Student: The target is the putative nuclease HARBI1 from Haliotis rubra, possibly just one domain of it: MYTGSVSKIAELSKDFIQFPVGRGAVRAKEAFGNIAGFPNVVGCIDGTFIRIQRPTANEGDFVNRRGYHSLNVQMCCDANFKITSCNASWPGSVHDSRIFRTSTLCRLFENGQYTGFLLGDSGYPCRWFLLTPLLNPTNAC

The starting design is a 77-residue minibinder: GIKSFTITLRPSPYKDGGVLKADATLTVERDGELSEEKAKRLLIQVYIAVIKALDKNPAYYPVAENLYEKLKKIIEQ

How does it sit on the target?

Tutor: The prediction cannot place it reliably. All structures and binding effects here are computed, not measured. Each variant is compared with the baseline, the best design so far, and every mutation is in the binder.

Student: What do I48→V in helix 1 and Y60→I in a loop do together?

Tutor: The pair is predicted to be deleterious. Both side chains shrink, but with no dependable pose before or after, contacts cannot explain the result.

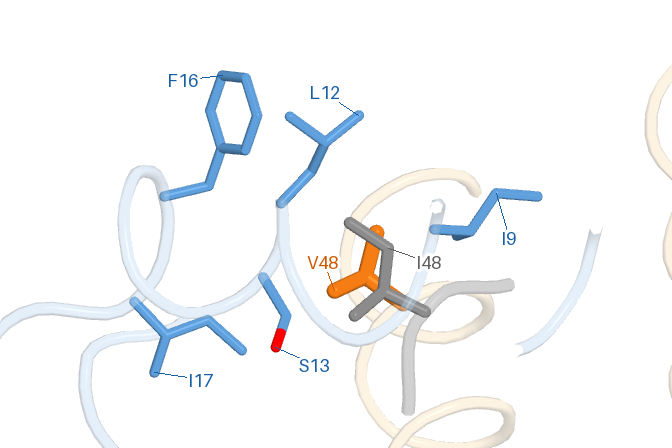
I48→V near target I9, L12, S13, F16 and I17, with the old side chain gray, the new one orange and target residues blue. Here and below, any dashes link polar atoms that lie close in one sampled model; only those that persist from model to model count as bonds in the text.

Student: And I44→V, in helix 1?

Tutor: That is predicted to be neutral, so the baseline stays. A pose emerges with V44 against target F16, but trimming this methyl group brings no clear advantage.

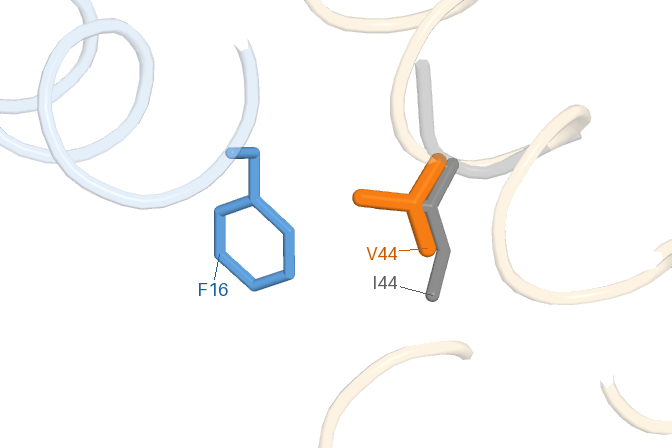
I44→V beside target F16.

Student: What about R30→Q, in strand 4?

Tutor: It too is predicted to be neutral and is not kept. The uncharged Q30 is modelled against target A79 and F81, hydrogen bonding to the A79 backbone, without evident benefit.

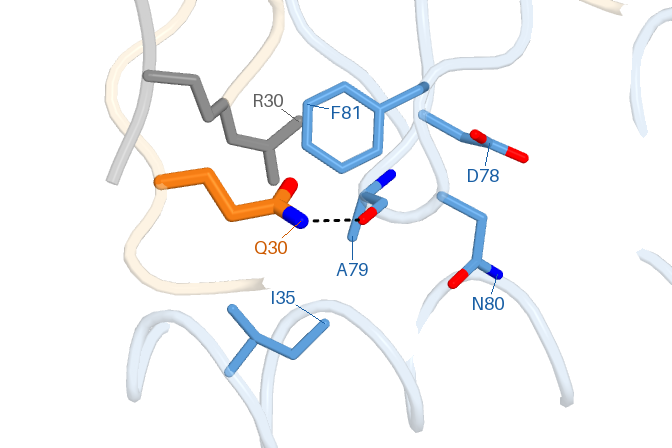
R30→Q, with the old binder laid onto the new pose, near target I35, D78, A79, N80 and F81.

Student: What does I75→R do in helix 2?

Tutor: It is predicted to be deleterious. A charge replaces a hydrophobic side chain, but the binder's placement remains uncertain, so no contact can be blamed.

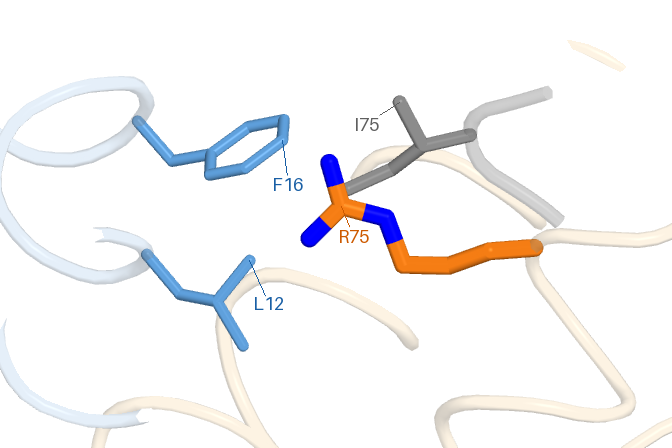
I75→R near target L12 and F16.

Student: Suppose P13→R in strand 2, D55→F in helix 1 and N57→F in the following loop come together?

Tutor: They are predicted to be strongly beneficial, and this becomes the baseline. The binder now has a defined pose. F55 lies against target S5, V6 and I9, while F57 meets target F62, L71 and P91. R13 finds no consistent partner. Aromatic rings plausibly suit these largely nonpolar patches better than aspartate and asparagine, though the three mutations share the credit.

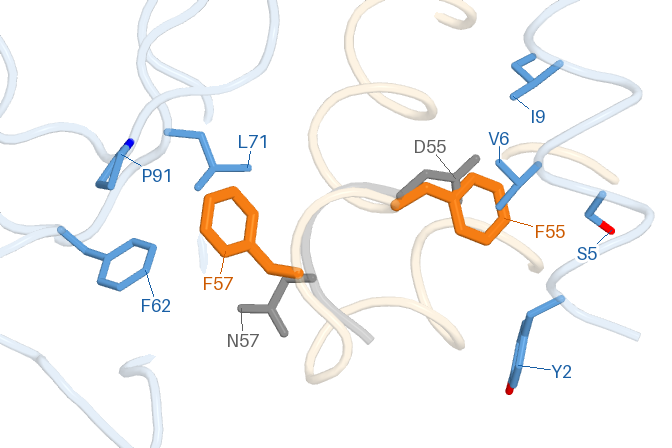
D55→F and N57→F among target Y2, S5, V6, I9, F62, L71 and P91.

Student: How about Q45→R in helix 1, with the reversal F57→N?

Tutor: This is predicted to be strongly deleterious, and the pose becomes unreliable. In the baseline, Q45 hydrogen bonds to the backbone of target F16 and I83 and rests against target K82. Arginine cannot accept hydrogen bonds as glutamine does, and would bring positive charge near that lysine. F57's nonpolar contacts go too, so either mutation could be responsible.

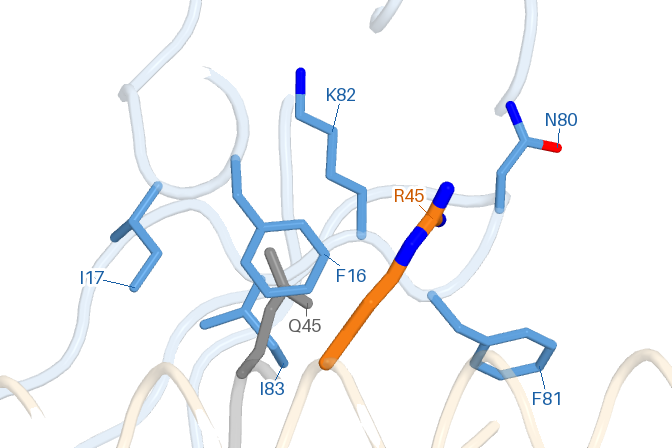
Q45→R near target F16, I17, N80, F81, K82 and I83.

Student: What happens with K52→L, Y60→I and Y68→V?

Tutor: The trio is predicted to be strongly deleterious, again leaving no trustworthy pose. In the baseline, K52 in helix 1 lies along target I9 and hydrogen bonds to target S13. Y60 touches target I52 and bonds to the target Q53 backbone, while Y68 in helix 2 covers target S5, K8 and I9. The replacements are shorter and lack hydrogen-bonding side chains, which may explain the combined loss.

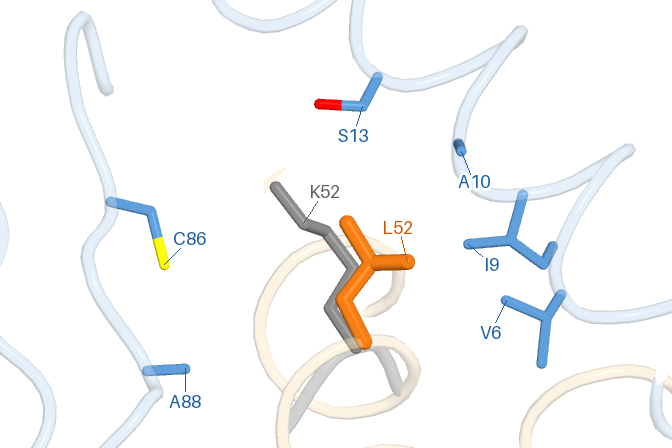
K52→L near target V6, I9, A10, S13, C86 and A88.

Student: And S4→G in the N-terminal loop, with L43→D in helix 1?

Tutor: These are predicted to be beneficial, and both enter the baseline. Neither old residue has a lasting target contact, and afterward G4 only grazes target F81. Nearby, binder F5 shifts from target F81 to M75, and binder I7 gains target I50. Glycine's flexibility might let strand 1 settle differently, but its effect is not separated from that of D43.

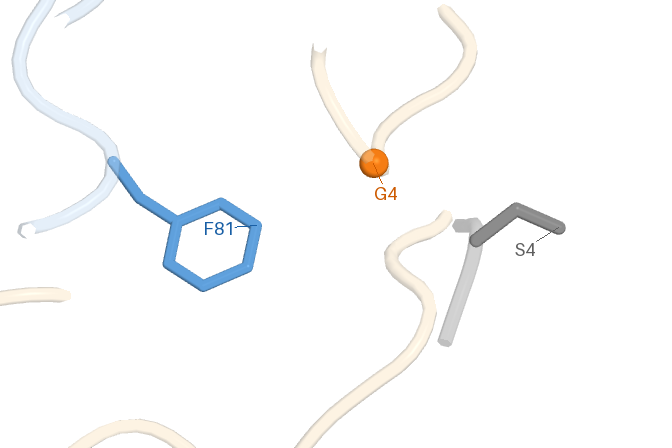
S4→G beside target F81.

Student: What does P11→I do, in the loop after strand 1?

Tutor: It is predicted to be deleterious. P11 touches target Q53, whereas isoleucine finds no stable partner. Binder Y60 also loses target P55, although binder F5 regains target F81. Proline's rigid ring may help hold this loop against the target.

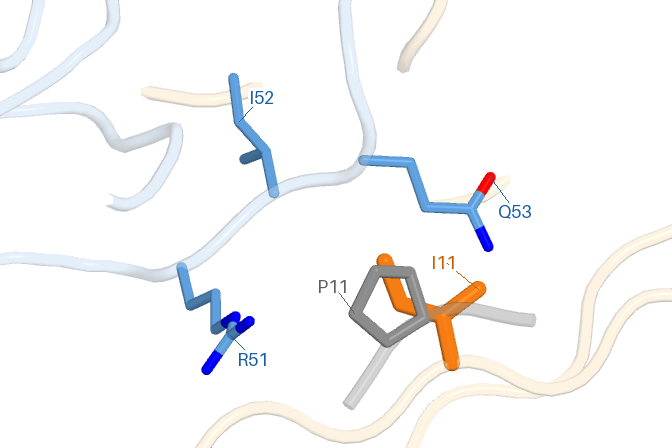
P11→I near target R51, I52 and Q53.

Student: What about Q45→A, K52→L and F55→A, all in helix 1?

Tutor: Together they are predicted to be strongly deleterious. A45 still touches target I83 but loses the backbone hydrogen bonds. L52 keeps target I9 but loses S13. A55 gives up target Y2, S5 and V6 and merely brushes target M1. Binder R41 finds a new backbone bond at target D15, yet that apparently cannot offset the polar anchors and aromatic surface removed together.

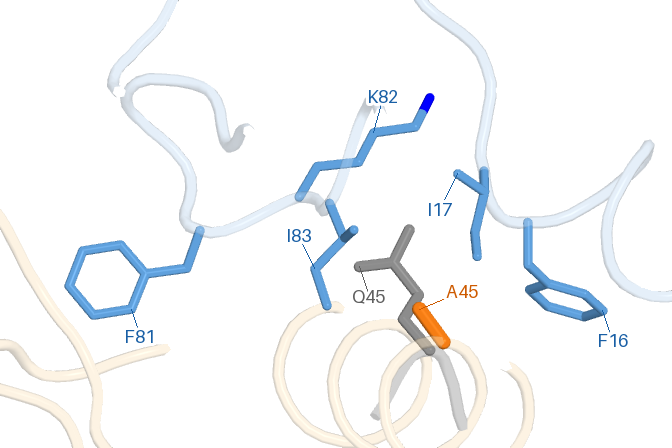
Q45→A near target F16, I17, F81, K82 and I83.

Student: How do E33→D in a loop and K72→E in helix 2 fare?

Tutor: The pair is predicted to be beneficial and is carried forward. Neither position holds a target contact before or after. Binder P11 gains target I52 while binder Y68 loses target S5, which does not really explain the improvement.

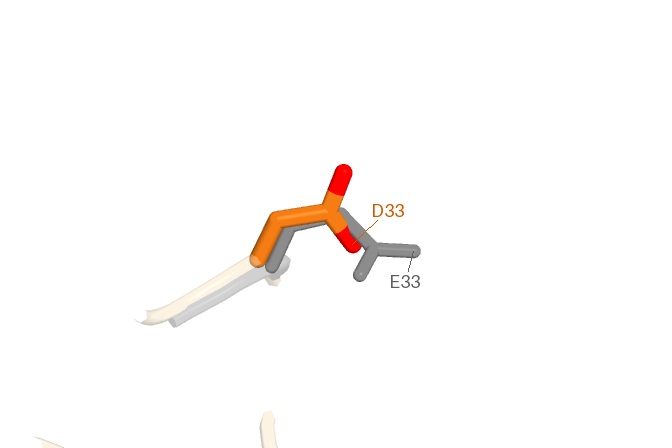
E33→D, with no target residue close enough to be drawn.

Student: And I2→M, near the N-terminus?

Tutor: That is predicted to be beneficial, giving a new baseline. Like isoleucine, methionine nestles against target C44, L119 and G120, while the backbone hydrogen bonds from binder positions 1 and 2 to target D46 disappear. A flexible, unbranched chain may fit this nonpolar site better, though the contacts alone do not show why.

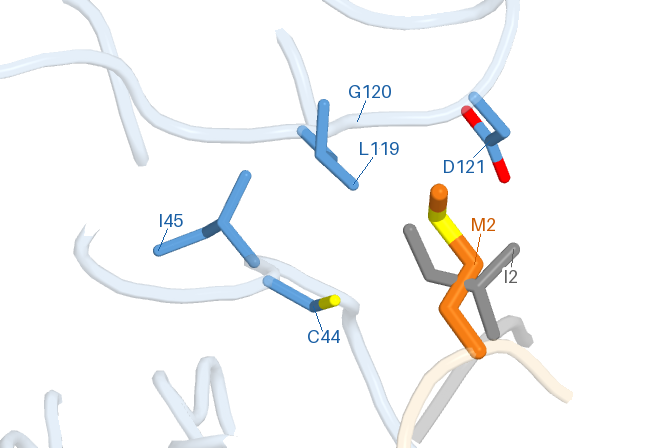
I2→M among target C44, I45, L119, G120 and D121.

Student: What do R41→I in helix 1 and E65→R in helix 2 do?

Tutor: They are predicted to be deleterious. I41 removes a positive charge near target K82, but also loses arginine's hydrogen bond to the target N80 backbone. E65 touches target Y2 and hydrogen bonds to target S5, whereas R65 only skims target M1. Binder M2 also slips from target L119 and G120. The lost hydrogen bonds may matter, but the cost cannot be divided between the mutations.

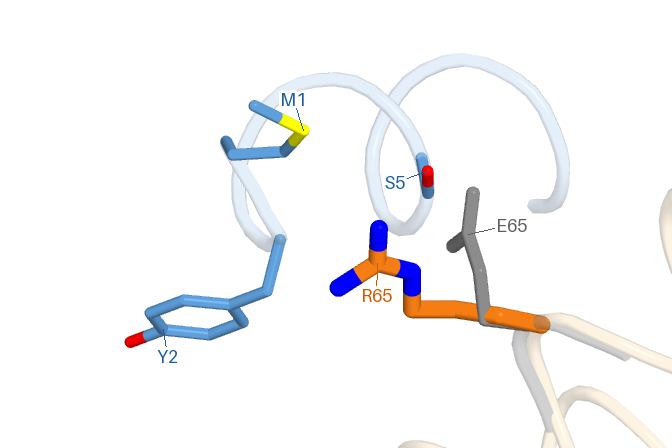
E65→R near target M1, Y2 and S5.

Student: What about M2→L, with A53→N in helix 1 and P62→I in helix 2?

Tutor: This variant is predicted to be strongly deleterious. L2 keeps only target C44, and binder K3 loses target T48 and C77. N53 retains target A88 and adds L71, placing a polar amide in nonpolar surroundings. Position 62 hardly reaches target Y2 either way. A dislodged N-terminus or a poorly accommodated asparagine could contribute.

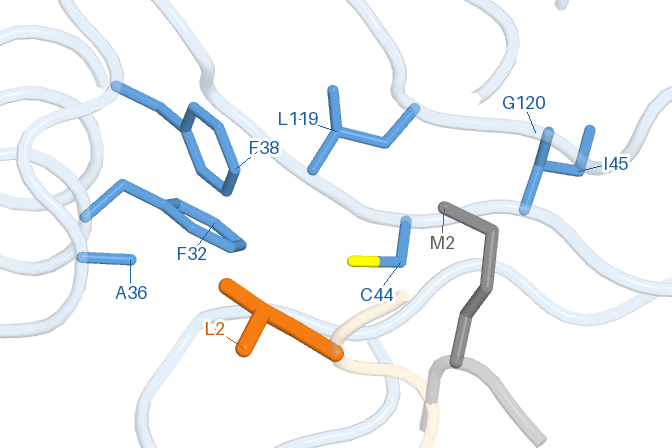
M2→L near target F32, A36, F38, C44, I45, L119 and G120.

Student: And the reversal M2→I, combined with K52→E?

Tutor: It is predicted to be deleterious. I2 keeps the same nonpolar partners and restores its backbone bond to target D46. E52 still touches target I9 but loses the hydrogen bond to S13. Since methionine has already outperformed isoleucine on its own, the charge reversal cannot take all the blame.

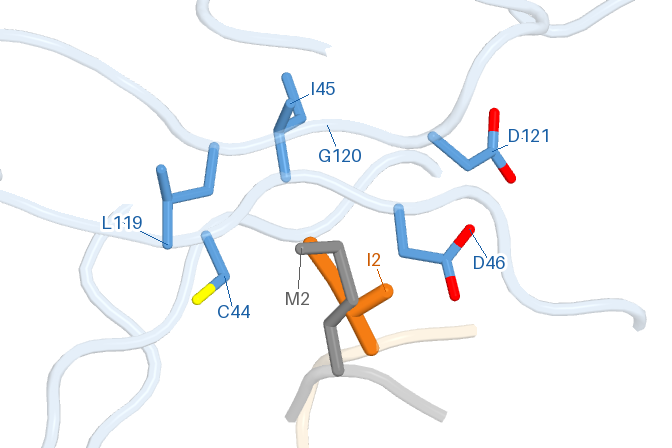
M2→I among target C44, I45, D46, L119, G120 and D121.

Student: How about K56→I in helix 1 and L71→Y in helix 2?

Tutor: These are predicted to be deleterious. Position 56 touches target S89 either way, while Y71 loses leucine's faint contact with target I9 and L12. Elsewhere, binder K38 gains a hydrogen bond to target N80, but binder R13 loses its bonds to the target Q53 and R54 backbone, and binder I48 loses target I17. That suggests a wider shift in seating.

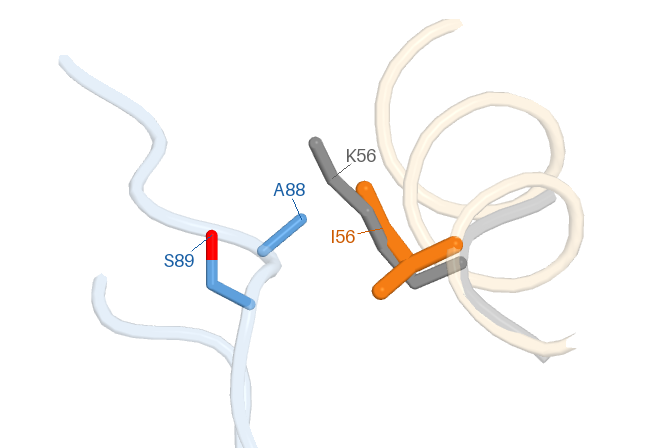
K56→I beside target A88 and S89.

Student: What does R41→Y do?

Tutor: It is predicted to be neutral, so R41 stays. Tyrosine removes the like charge near target K82, rests against target F16, and trades the backbone hydrogen bond at N80 for one at F16. Binder L54 and K56 lose target L71 and S89, so gains and losses may cancel.

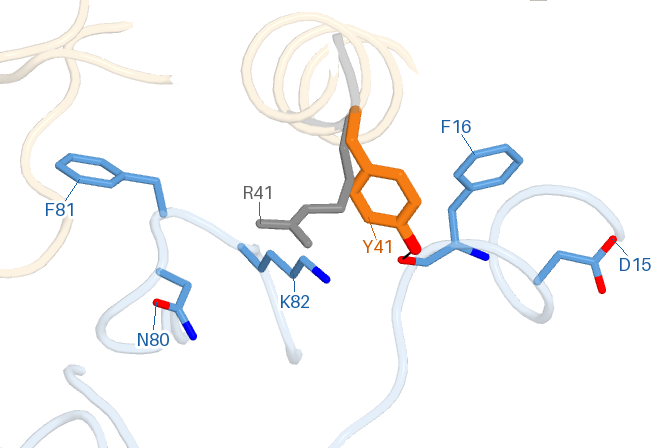
R41→Y near target D15, F16, N80, F81 and K82.

Student: Which design comes out best overall?

Tutor: The one carrying I2→M, S4→G, P13→R, E33→D, L43→D, D55→F, N57→F and K72→E. It is predicted to be far better than the start and has a confidently modelled interface: GMKGFTITLRPSRYKDGGVLKADATLTVERDGDLSEEKAKRLDIQVYIAVIKALFKFPAYYPVAENLYEKLEKIIEQ

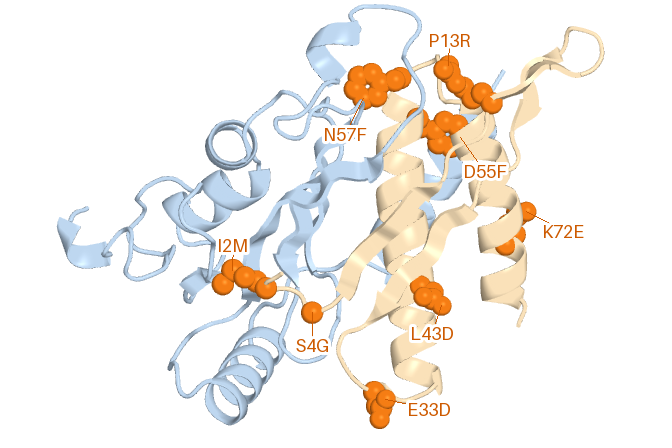
The final complex, with the target pale blue, the binder pale orange and side chains that differ from the start as orange spheres.

Student: So what does this target want from a binder?

Tutor: The predictions favor a broad hydrophobic interface with well-placed hydrogen bonds. Binder I48, F55 and Y68 cover the target helix running from S5 to F16, while binder F57 meets target F62 and L71. Binder F5, I7 and L9 spread nonpolar side chains over target I50, M75, C77 and I83. Single mutations support methionine over isoleucine at binder position 2, against target C44 and L119, and proline over isoleucine at 11.

The favored polar anchors are binder Q45 to the target F16 and I83 backbone, K52 to target S13, Y60 to the target Q53 backbone, and E65 to target S5. Binder K3 adds a salt bridge with target D46. Position 41 accepts arginine or tyrosine, both able to bond to the target's backbone.

The predictions argue against shrinking the interface aromatics, stripping those hydrogen-bonding groups, or reversing the charges at binder positions 52 and 65. Those warnings come from combined mutations, so each is less certain for any single position.